Q: The target is a phage tail assembly chaperone from unclassified Roseateles.

Target sequence: MNKDQAPPIAFILGAALMNFTWTVNVPVPGQDQYQFAKLPLEFVQVDQAQLDKFRGIGLAEGEALPSDADIVRRVVVGWPDLKNAAGEPVPFSPEALEQLMLAPIVRSAIVATYMAAMSGGAARKNG

Starting minibinder: SAYLEAYRNEMAAEPEERLTPEQREKLDAFYEKLKEKTEKNPDRSGFYAFEYYAFLGYLISQN

The predicted pose of the binder on its target:
């Protein structure tokens, strides 16, 4: 295997796009200044139909708009390095993801970051 | 919501300086609509912050 040279990314018609790792900047109350906690997360790239549903497009009659938590559960599939208050690694699991989302500002930051990444990438691809 | 306001104050302040007064009025009106949407659906505040970001980018692109 040729690990010394990263291959260029090639567009492949019909193939699923690769997962990506992106840092979410979570605003936290600072003591004399505003601070951001860095939260690197692994995301899946969903197709346009799923993105449309996040926007409320293509929902079945009576189907509720997805919440921020619904979006997070759908698109977050891992994290490379999350630690608890004791400094111990927290492995990814659905239960740990629910714990992470207990703070509304965290799930909001994740959603805003993911949607912006998907829209900025889409705009660049189209432009 | 707390995230929408934090986003506007922290992440959007510098790009908002590039708007004309007319564009700023449109942005402020849109922000008020997003606040109303957030009040009706607080569990989508992150998505509405993204809508703010997208609209801000659209306005800047018109310059």
């Amino acid at each position: 295997m040729n690990k010394d040279q990263a291959p260029p990314i090639a567009f492949i018609l019909g193939a699923a796009l690769m997962n990506f790792t992106w840092t979410v900047n979570v605003p936290v109350p600072g003591q004399d200044q505003y601070q951001f906690a860095k939260l690197p997360l692994e995301f899946v790239q969903v197709d346009q139909a799923q993105l449309d549903k996040f926007r409320g497009i293509g929902l079945a009659e009576g189907e509720a708009l997805p919440s921020d938590a619904d979006i997070v559960r759908r698109v977050v599939v891992g994290w490379p390095d999350l630690k608890n208050a004791a400094g111990e690694p927290v492995p990814f699991s659905p239960e740990a993801l629910e714990q992470l989302m207990l703070a509304p500002i965290v799930r909001s930051a994740i959603v805003a970051t993911y949607m912006a990444a998907m829209s900025g990438g889409a705009a660049r691809k189209n432009g | 919501s707390a995230y929408l306001e934090a986003y506007r104050n922290e992440m959007a302040a510098e790009p908002e300086e590039r708007l004309t007064p007319e564009q700023r009025e449109k942005l402020d009106a849109f922000y008020e609509k997003l606040k109303e949407k957030t009040e009706k659906n607080p569990d989508r505040s992150g998505f509405y912050a993204f809508e703010y970001y997208a609209f801000l980018g659209y306005l800047i692109s018109q310059n």

A: All structures and binding outcomes here are computed predictions, not measurements.

Q: With the starting design as the baseline, the first step is Arg44→Phe/Gly46→Pro. Binder loop residue Arg44 hydrogen-bonds to the backbone of target Phe54 and Pro66 and lies against Leu65 and Pro66. Gly46, in binder helix 3, bonds through its backbone to target Asp68. What happens?

A: Predicted binding is far weaker, with no reliable pose, so the baseline stays. Phenylalanine cannot make arginine's hydrogen bonds and proline has no backbone NH to donate, so either could be responsible.

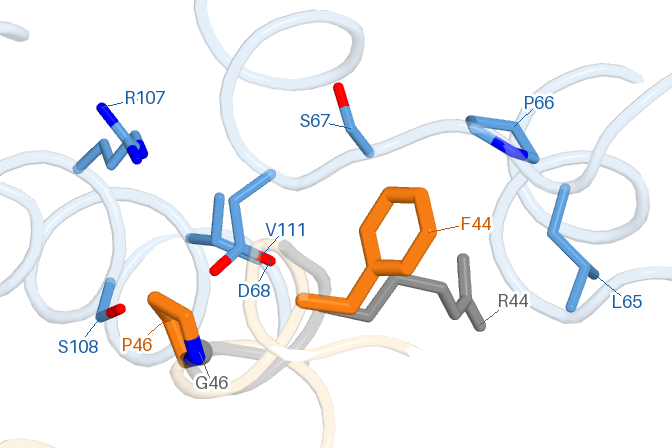
Arg44→Phe/Gly46→Pro overlaid on the baseline pose near target Pro66 and Asp68, with old side chains gray, new ones orange and target residues blue. These views use one predicted model apiece and draw its polar contacts as dashes; some don't hold up in repeat predictions, and the text doesn't count them.

Q: What about Ser45→Tyr/Gly46→His? Both original residues make backbone hydrogen bonds to target Asp68, and Ser45 also bonds to target Ser108.

A: The variant underperforms badly in silico and is dropped. The model cannot place it with confidence, perhaps because bulky rings crowd the start of helix 3.

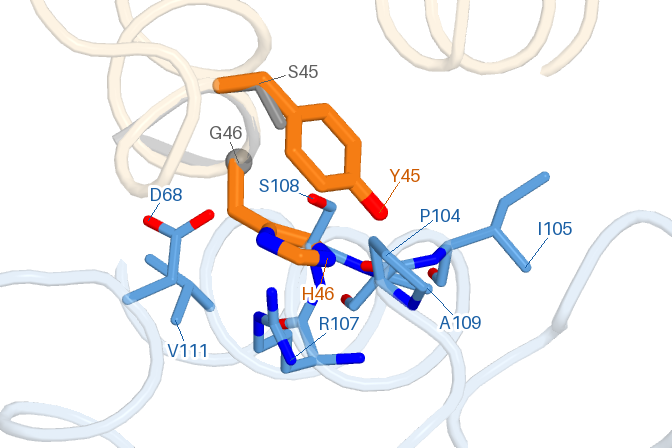
Ser45→Tyr/Gly46→His overlaid on the baseline pose near target Asp68 and Ser108.

Q: Next is Gly46→Ile/Phe47→Lys. Like Gly46, Phe47 bonds to target Asp68 through its backbone, and it also rests on target Phe54, Arg55 and Met115.

A: By the model, this is much less likely to bind, and it is discarded. No dependable pose emerges. Isoleucine may be too bulky, or lysine's charge may suit the largely hydrophobic site poorly.

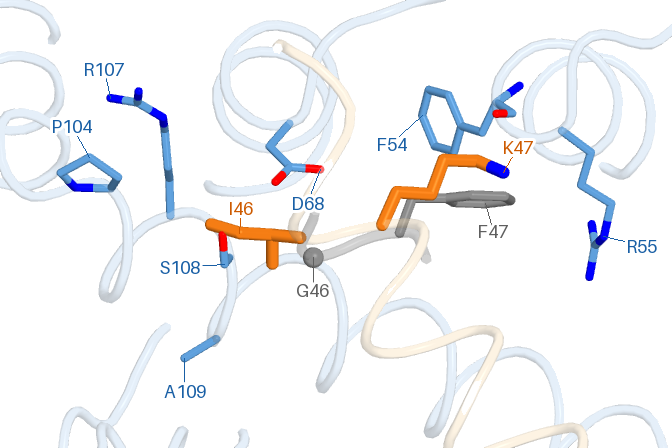
Gly46→Ile/Phe47→Lys overlaid on the baseline pose near target Phe54, Arg55 and Asp68.

Q: In helix 1, Tyr3 covers target Pro27, Ile105, Ser108, Ala109 and Ala112, while Ala6 touches Pro27. How does Tyr3→Ile/Ala6→Gly fare?

A: Predicted affinity decreases, so the baseline holds. Ile3 meets target Pro104, Ile105 and Ser108, and Gly6 has no lasting contact. Both let go of target Pro27, which may explain the loss, and glycine can also loosen a helix.

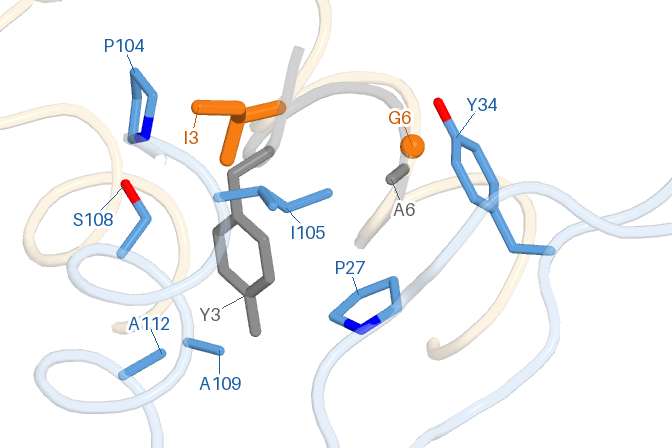
Tyr3→Ile/Ala6→Gly beside target Pro27, Ile105 and Ser108.

Q: And Ala49→Met/Phe50→Gly in helix 3? Ala49 grazes target Ala112, and Phe50 sits on target Met115, Ala116 and Ser119.

A: It is inferior by the score and is not kept. Met49 packs against target Ala112, but Gly50 only brushes the surface. The binder shifts, and its Tyr3 loses target Ala109 and Ala112. Methionine apparently cannot make up for the missing ring.

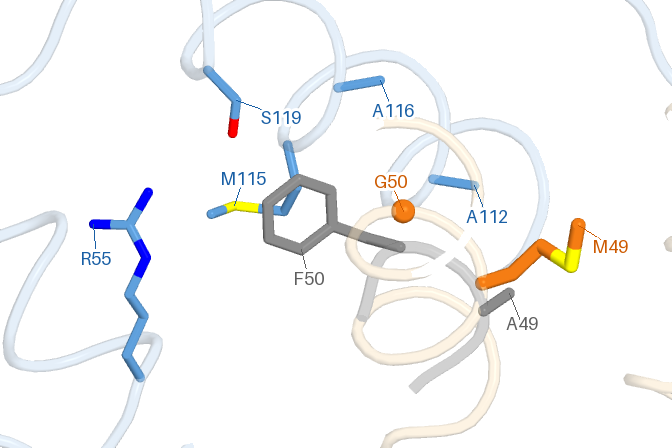
Ala49→Met/Phe50→Gly beside target Ala112, Met115 and Ala116.

Q: What does Arg44→Val/Phe50→Tyr do to the arginine's bonds with target Phe54 and Pro66, and to the ring's seat on target Met115?

A: Predicted affinity decreases sharply, and the pair is rejected. Tyr50 keeps target Met115 and Ala116 and hydrogen-bonds to Ser119, but Val44 holds only target Leu65. Binder Phe47 loses target Phe54 and Asp68. The contacts point toward position 44, though the changes are not separated.

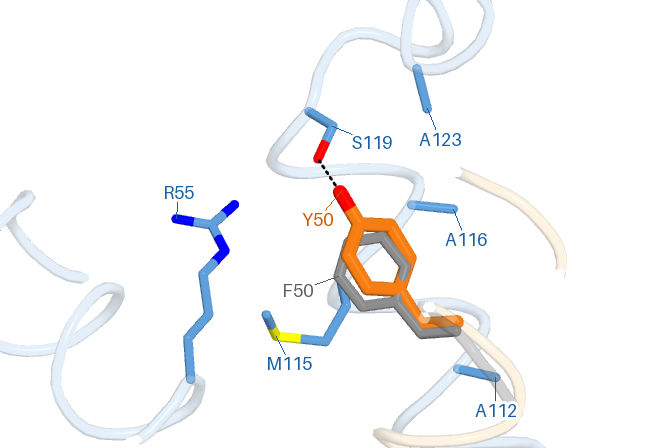
Phe50→Tyr beside target Met115, Ala116 and Ser119.

Q: Now Tyr3→Leu/Asp43→Lys. Tyr3 spans the target from Pro27 to Ala112. Asp43, in the loop, has a salt bridge to target Arg107 and a backbone-to-backbone bond with target Asp68.

A: This underperforms in silico, leaving the baseline in place. Leu3 retains target Pro27, Ser108 and Ala109 but not Ile105 or Ala112. Lys43 keeps the backbone bond and loses the salt bridge. Reduced coverage and a positive charge near target Arg107 are both plausible costs.

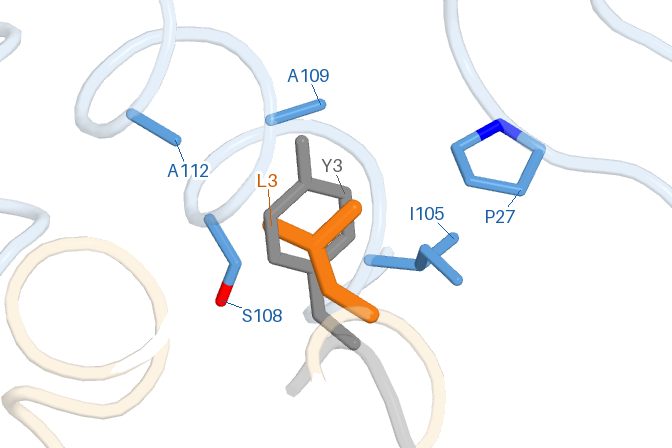
Tyr3→Leu beside target Pro27, Ser108 and Ala109.

Q: What about Arg44→His alone, replacing the side chain that reaches the backbone of target Phe54 and Pro66?

A: Predicted binding is much weaker, so arginine stays. His44 still touches target Leu65 and bonds to Pro66, but both it and binder Phe47 lose target Phe54. Histidine seems too short to bridge the site.

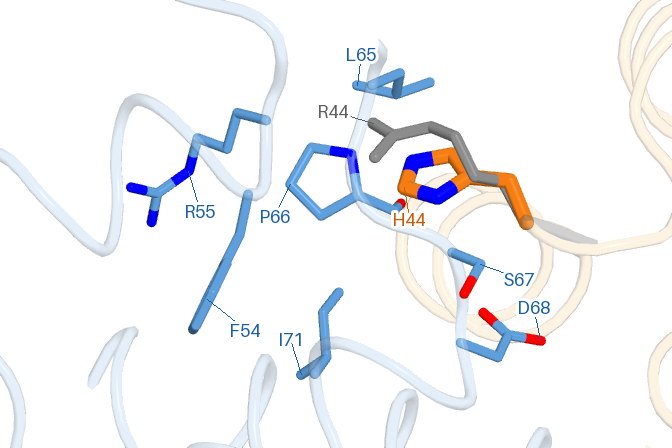
Arg44→His beside target Phe54, Leu65 and Pro66.

Q: And Arg44→Thr, at that same site along target Leu65 and Pro66?

A: It is far inferior by the score and is set aside, with no convincing pose. Threonine can hydrogen-bond, but probably lacks the reach.

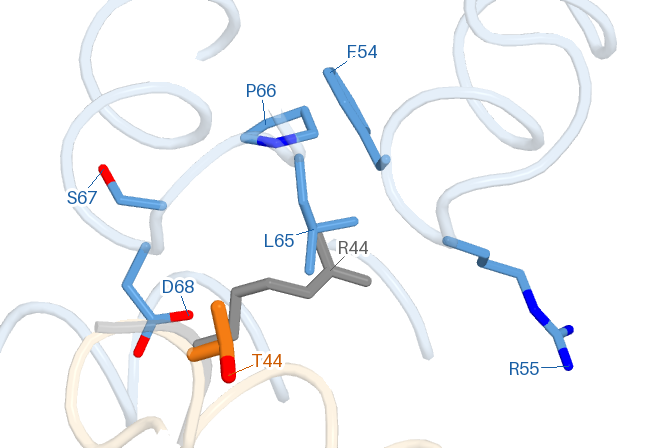
Arg44→Thr beside target Phe54, Leu65 and Pro66.

Q: The next step is Glu10→Tyr/Arg44→Tyr. Glu10, in helix 1, leans on target Tyr34 and Phe36, while Arg44 links target Phe54 and Pro66.

A: The model makes this much less likely to bind, and the baseline stands. Its placement is uncertain. Losing arginine could be enough to explain that, so little is learned about Tyr10.

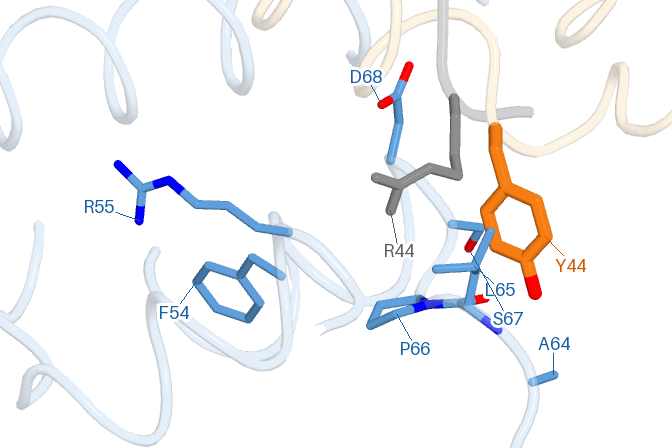
Arg44→Tyr overlaid on the baseline pose near target Phe54, Leu65 and Pro66.

Q: How about Arg44→Leu/Phe50→His, altering the contacts with target Pro66 and Met115 respectively?

A: Predicted affinity decreases steeply, so neither is kept. There is no trustworthy pose. Leucine's side chain cannot hydrogen-bond, and histidine is more polar than phenylalanine, so both may contribute.

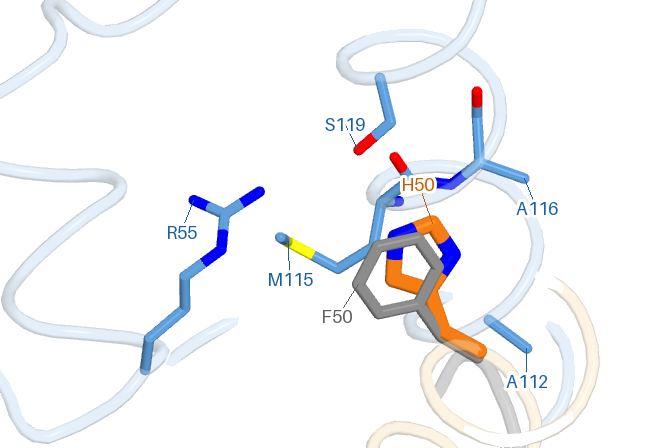
Phe50→His overlaid on the baseline pose near target Met115, Ala116 and Ser119.

Q: Arg44 and Phe47 both contact target Phe54. What comes of Arg44→Gly/Phe47→Thr?

A: It underperforms heavily in silico and is dropped. The model settles on no pose, plausibly because both large side chains that meet this part of the target are gone.

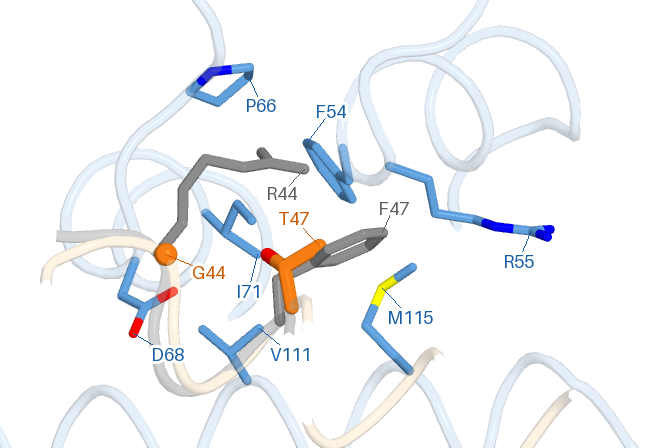
Arg44→Gly/Phe47→Thr beside target Phe54, Arg55 and Met115.

Q: And Arg44→Val/Ser45→His, where the original residues bond to target Phe54 and Pro66, and to Asp68 and Ser108, respectively?

A: Predicted binding is far weaker, and the baseline remains. Valine at 44 had a defined pose when paired with Tyr50, but has none here. His45 may add crowding, though that is not tested alone.

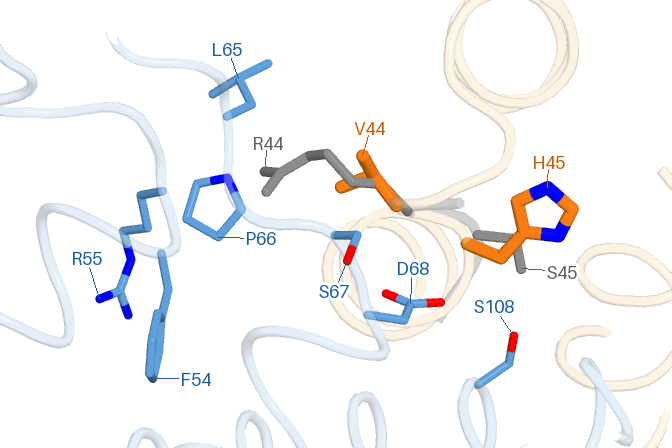
Arg44→Val/Ser45→His overlaid on the baseline pose near target Pro66, Asp68 and Ser108.

Q: What does Phe50→Leu do by itself, on the patch formed by target Met115, Ala116 and Ser119?

A: The design becomes much less likely to bind, by the model, so phenylalanine stays. No firm pose is found, suggesting that hydrophobicity alone is not enough and the broad ring matters. The contacts do not explain why Gly50 with Met49 costs less.

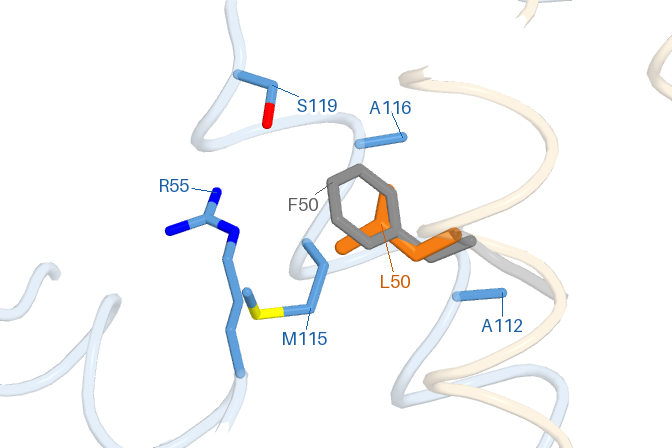
Phe50→Leu beside target Met115, Ala116 and Ser119.

Q: Next is Glu10→Leu, where the glutamate lies against target Tyr34 and Phe36.

A: Predicted affinity is about the same, and the change is not adopted. Leu10 keeps target Tyr34 and trades Phe36 for Pro27. The glutamate's charge appears dispensable.

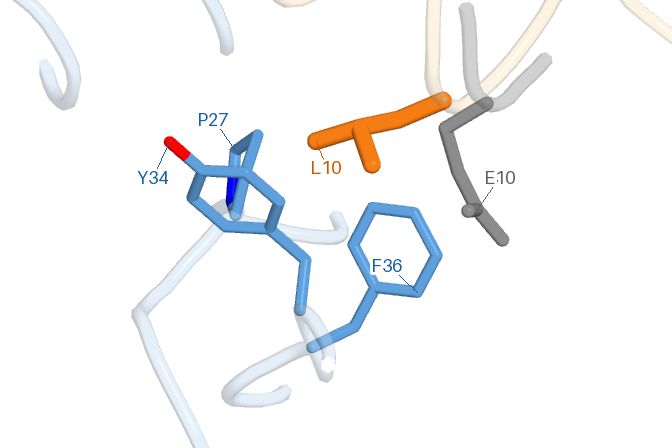
Glu10→Leu beside target Pro27, Tyr34 and Phe36.

Q: What of Arg44→Gln, putting an amide where arginine bonds to target Phe54 and Pro66?

A: By the score it is far inferior, and it is discarded. Gln44 touches target Leu65 and bonds to that residue's backbone instead, while binder Phe47 loses target Phe54 and Asp68. Arginine's length and multiple hydrogen-bond donors likely hold this region together.

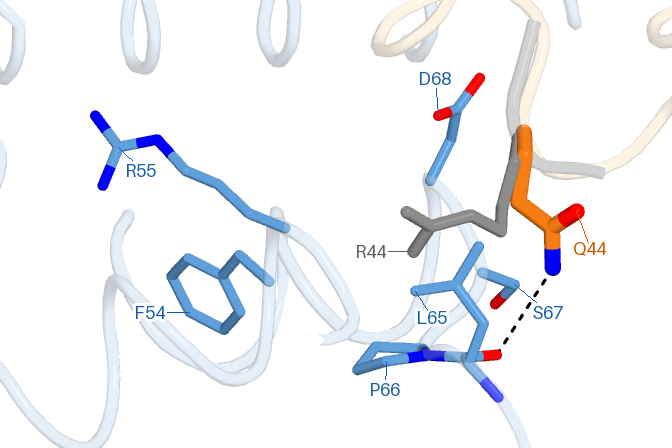
Arg44→Gln beside target Phe54, Leu65 and Pro66.

Q: Ala6, in helix 1, touches only target Pro27. How does Ala6→Ile fare?

A: It outperforms in silico and becomes the new baseline. Ile6 reaches target Tyr34 and Ile105 as well as Pro27, probably filling hydrophobic space that alanine leaves open. Binder Tyr3 gives up target Ile105, and binder Phe47 gains target Val111.

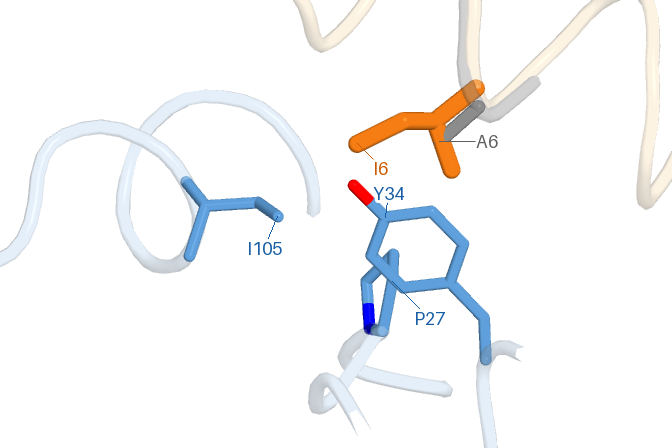
Ala6→Ile beside target Pro27, Tyr34 and Ile105.

Q: On that baseline, what about Ser1→Met/Pro15→Met? Neither Ser1 at the binder's tip nor Pro15 in helix 1 has a stable target contact.

A: Predicted binding is stronger, and both changes carry forward. Met1 just skims target Tyr34, and Met15 stays clear of the target. Binder Asp43 packs on target Ser67 and pairs with Arg107, though it sits near the like-charged Asp68, while binder Glu10 loses target Phe36. These contacts do not clearly explain the gain, and neither methionine can be credited alone.

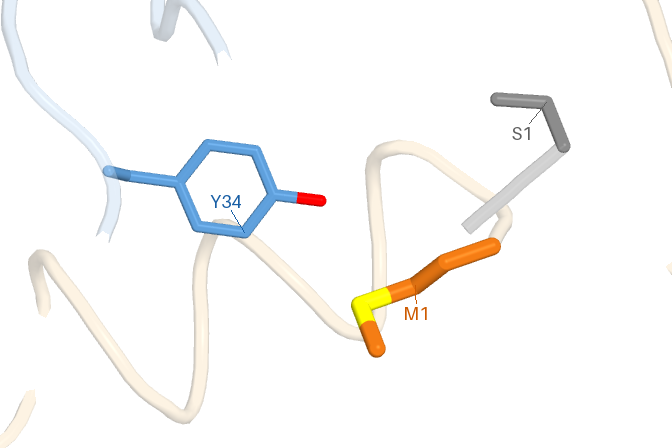
Ser1→Met near target Tyr34, with the earlier binder overlaid on the new pose.

Q: Now Asp43→Glu/Gly46→Ser. Asp43 contacts target Ser67, Asp68 and Arg107, and the backbone of Gly46 bonds to target Asp68 and Ser108.

A: Predicted affinity decreases greatly, so the baseline is retained. Glu43 loses the salt bridge and only grazes target Asp68. Ser46 bonds to that aspartate and packs on target Ser108 and Val111, but binder Ser45 and Phe47 lose their backbone bonds to it. Even slight added bulk at one or both positions seems to disturb the fit.

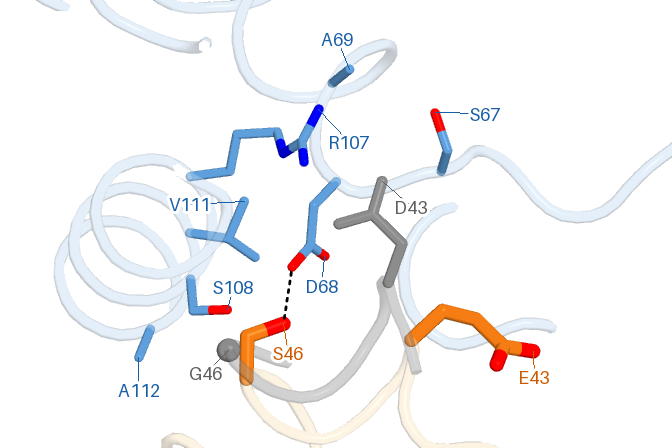
Asp43→Glu/Gly46→Ser beside target Asp68, Arg107 and Ser108.

Q: Which design is best overall?

A: The one carrying Ser1→Met/Ala6→Ile/Pro15→Met. Its predicted binding is far stronger than the starting design's, and its interface is modelled with confidence.

Final sequence: MAYLEIYRNEMAAEMEERLTPEQREKLDAFYEKLKEKTEKNPDRSGFYAFEYYAFLGYLISQN

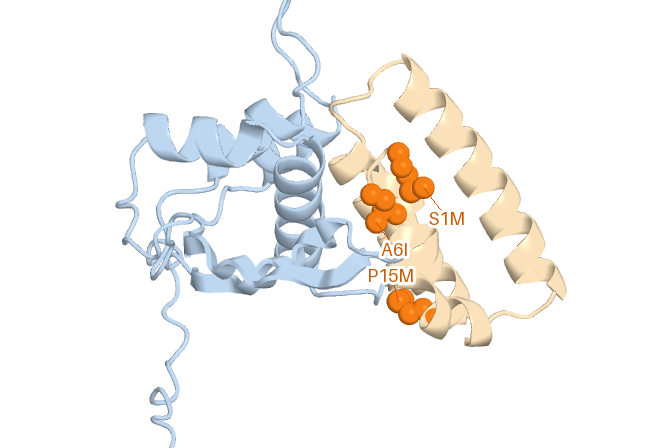
The final complex, with the target pale blue, the binder pale orange and side chains that differ from the start as orange spheres.

Q: What does this target want from a binder?

A: The predictions favor arginine at binder position 44, reaching the backbone of target Phe54 and Pro66. They also favor keeping Asp43, Ser45 and Gly46, which with Phe47 present backbone hydrogen bonds to target Asp68, while Asp43 pairs with target Arg107. Phenylalanines at 47 and 50 cover the surface around target Met115. Of these positions, only 44 and 50 are tested singly.

On helix 1, the predictions favor a larger hydrophobic residue, isoleucine, at 6, against target Pro27, Tyr34 and Ile105. Tyr3 appears worth keeping for its broad coverage, position 10 tolerates leucine, and the methionines at 1 and 15 help as a pair for unclear reasons. The changes to avoid, by the model, are replacing Arg44, adding bulk at 45 or 46, lengthening or reversing the charge of Asp43, and removing the rings at 3, 47 or 50.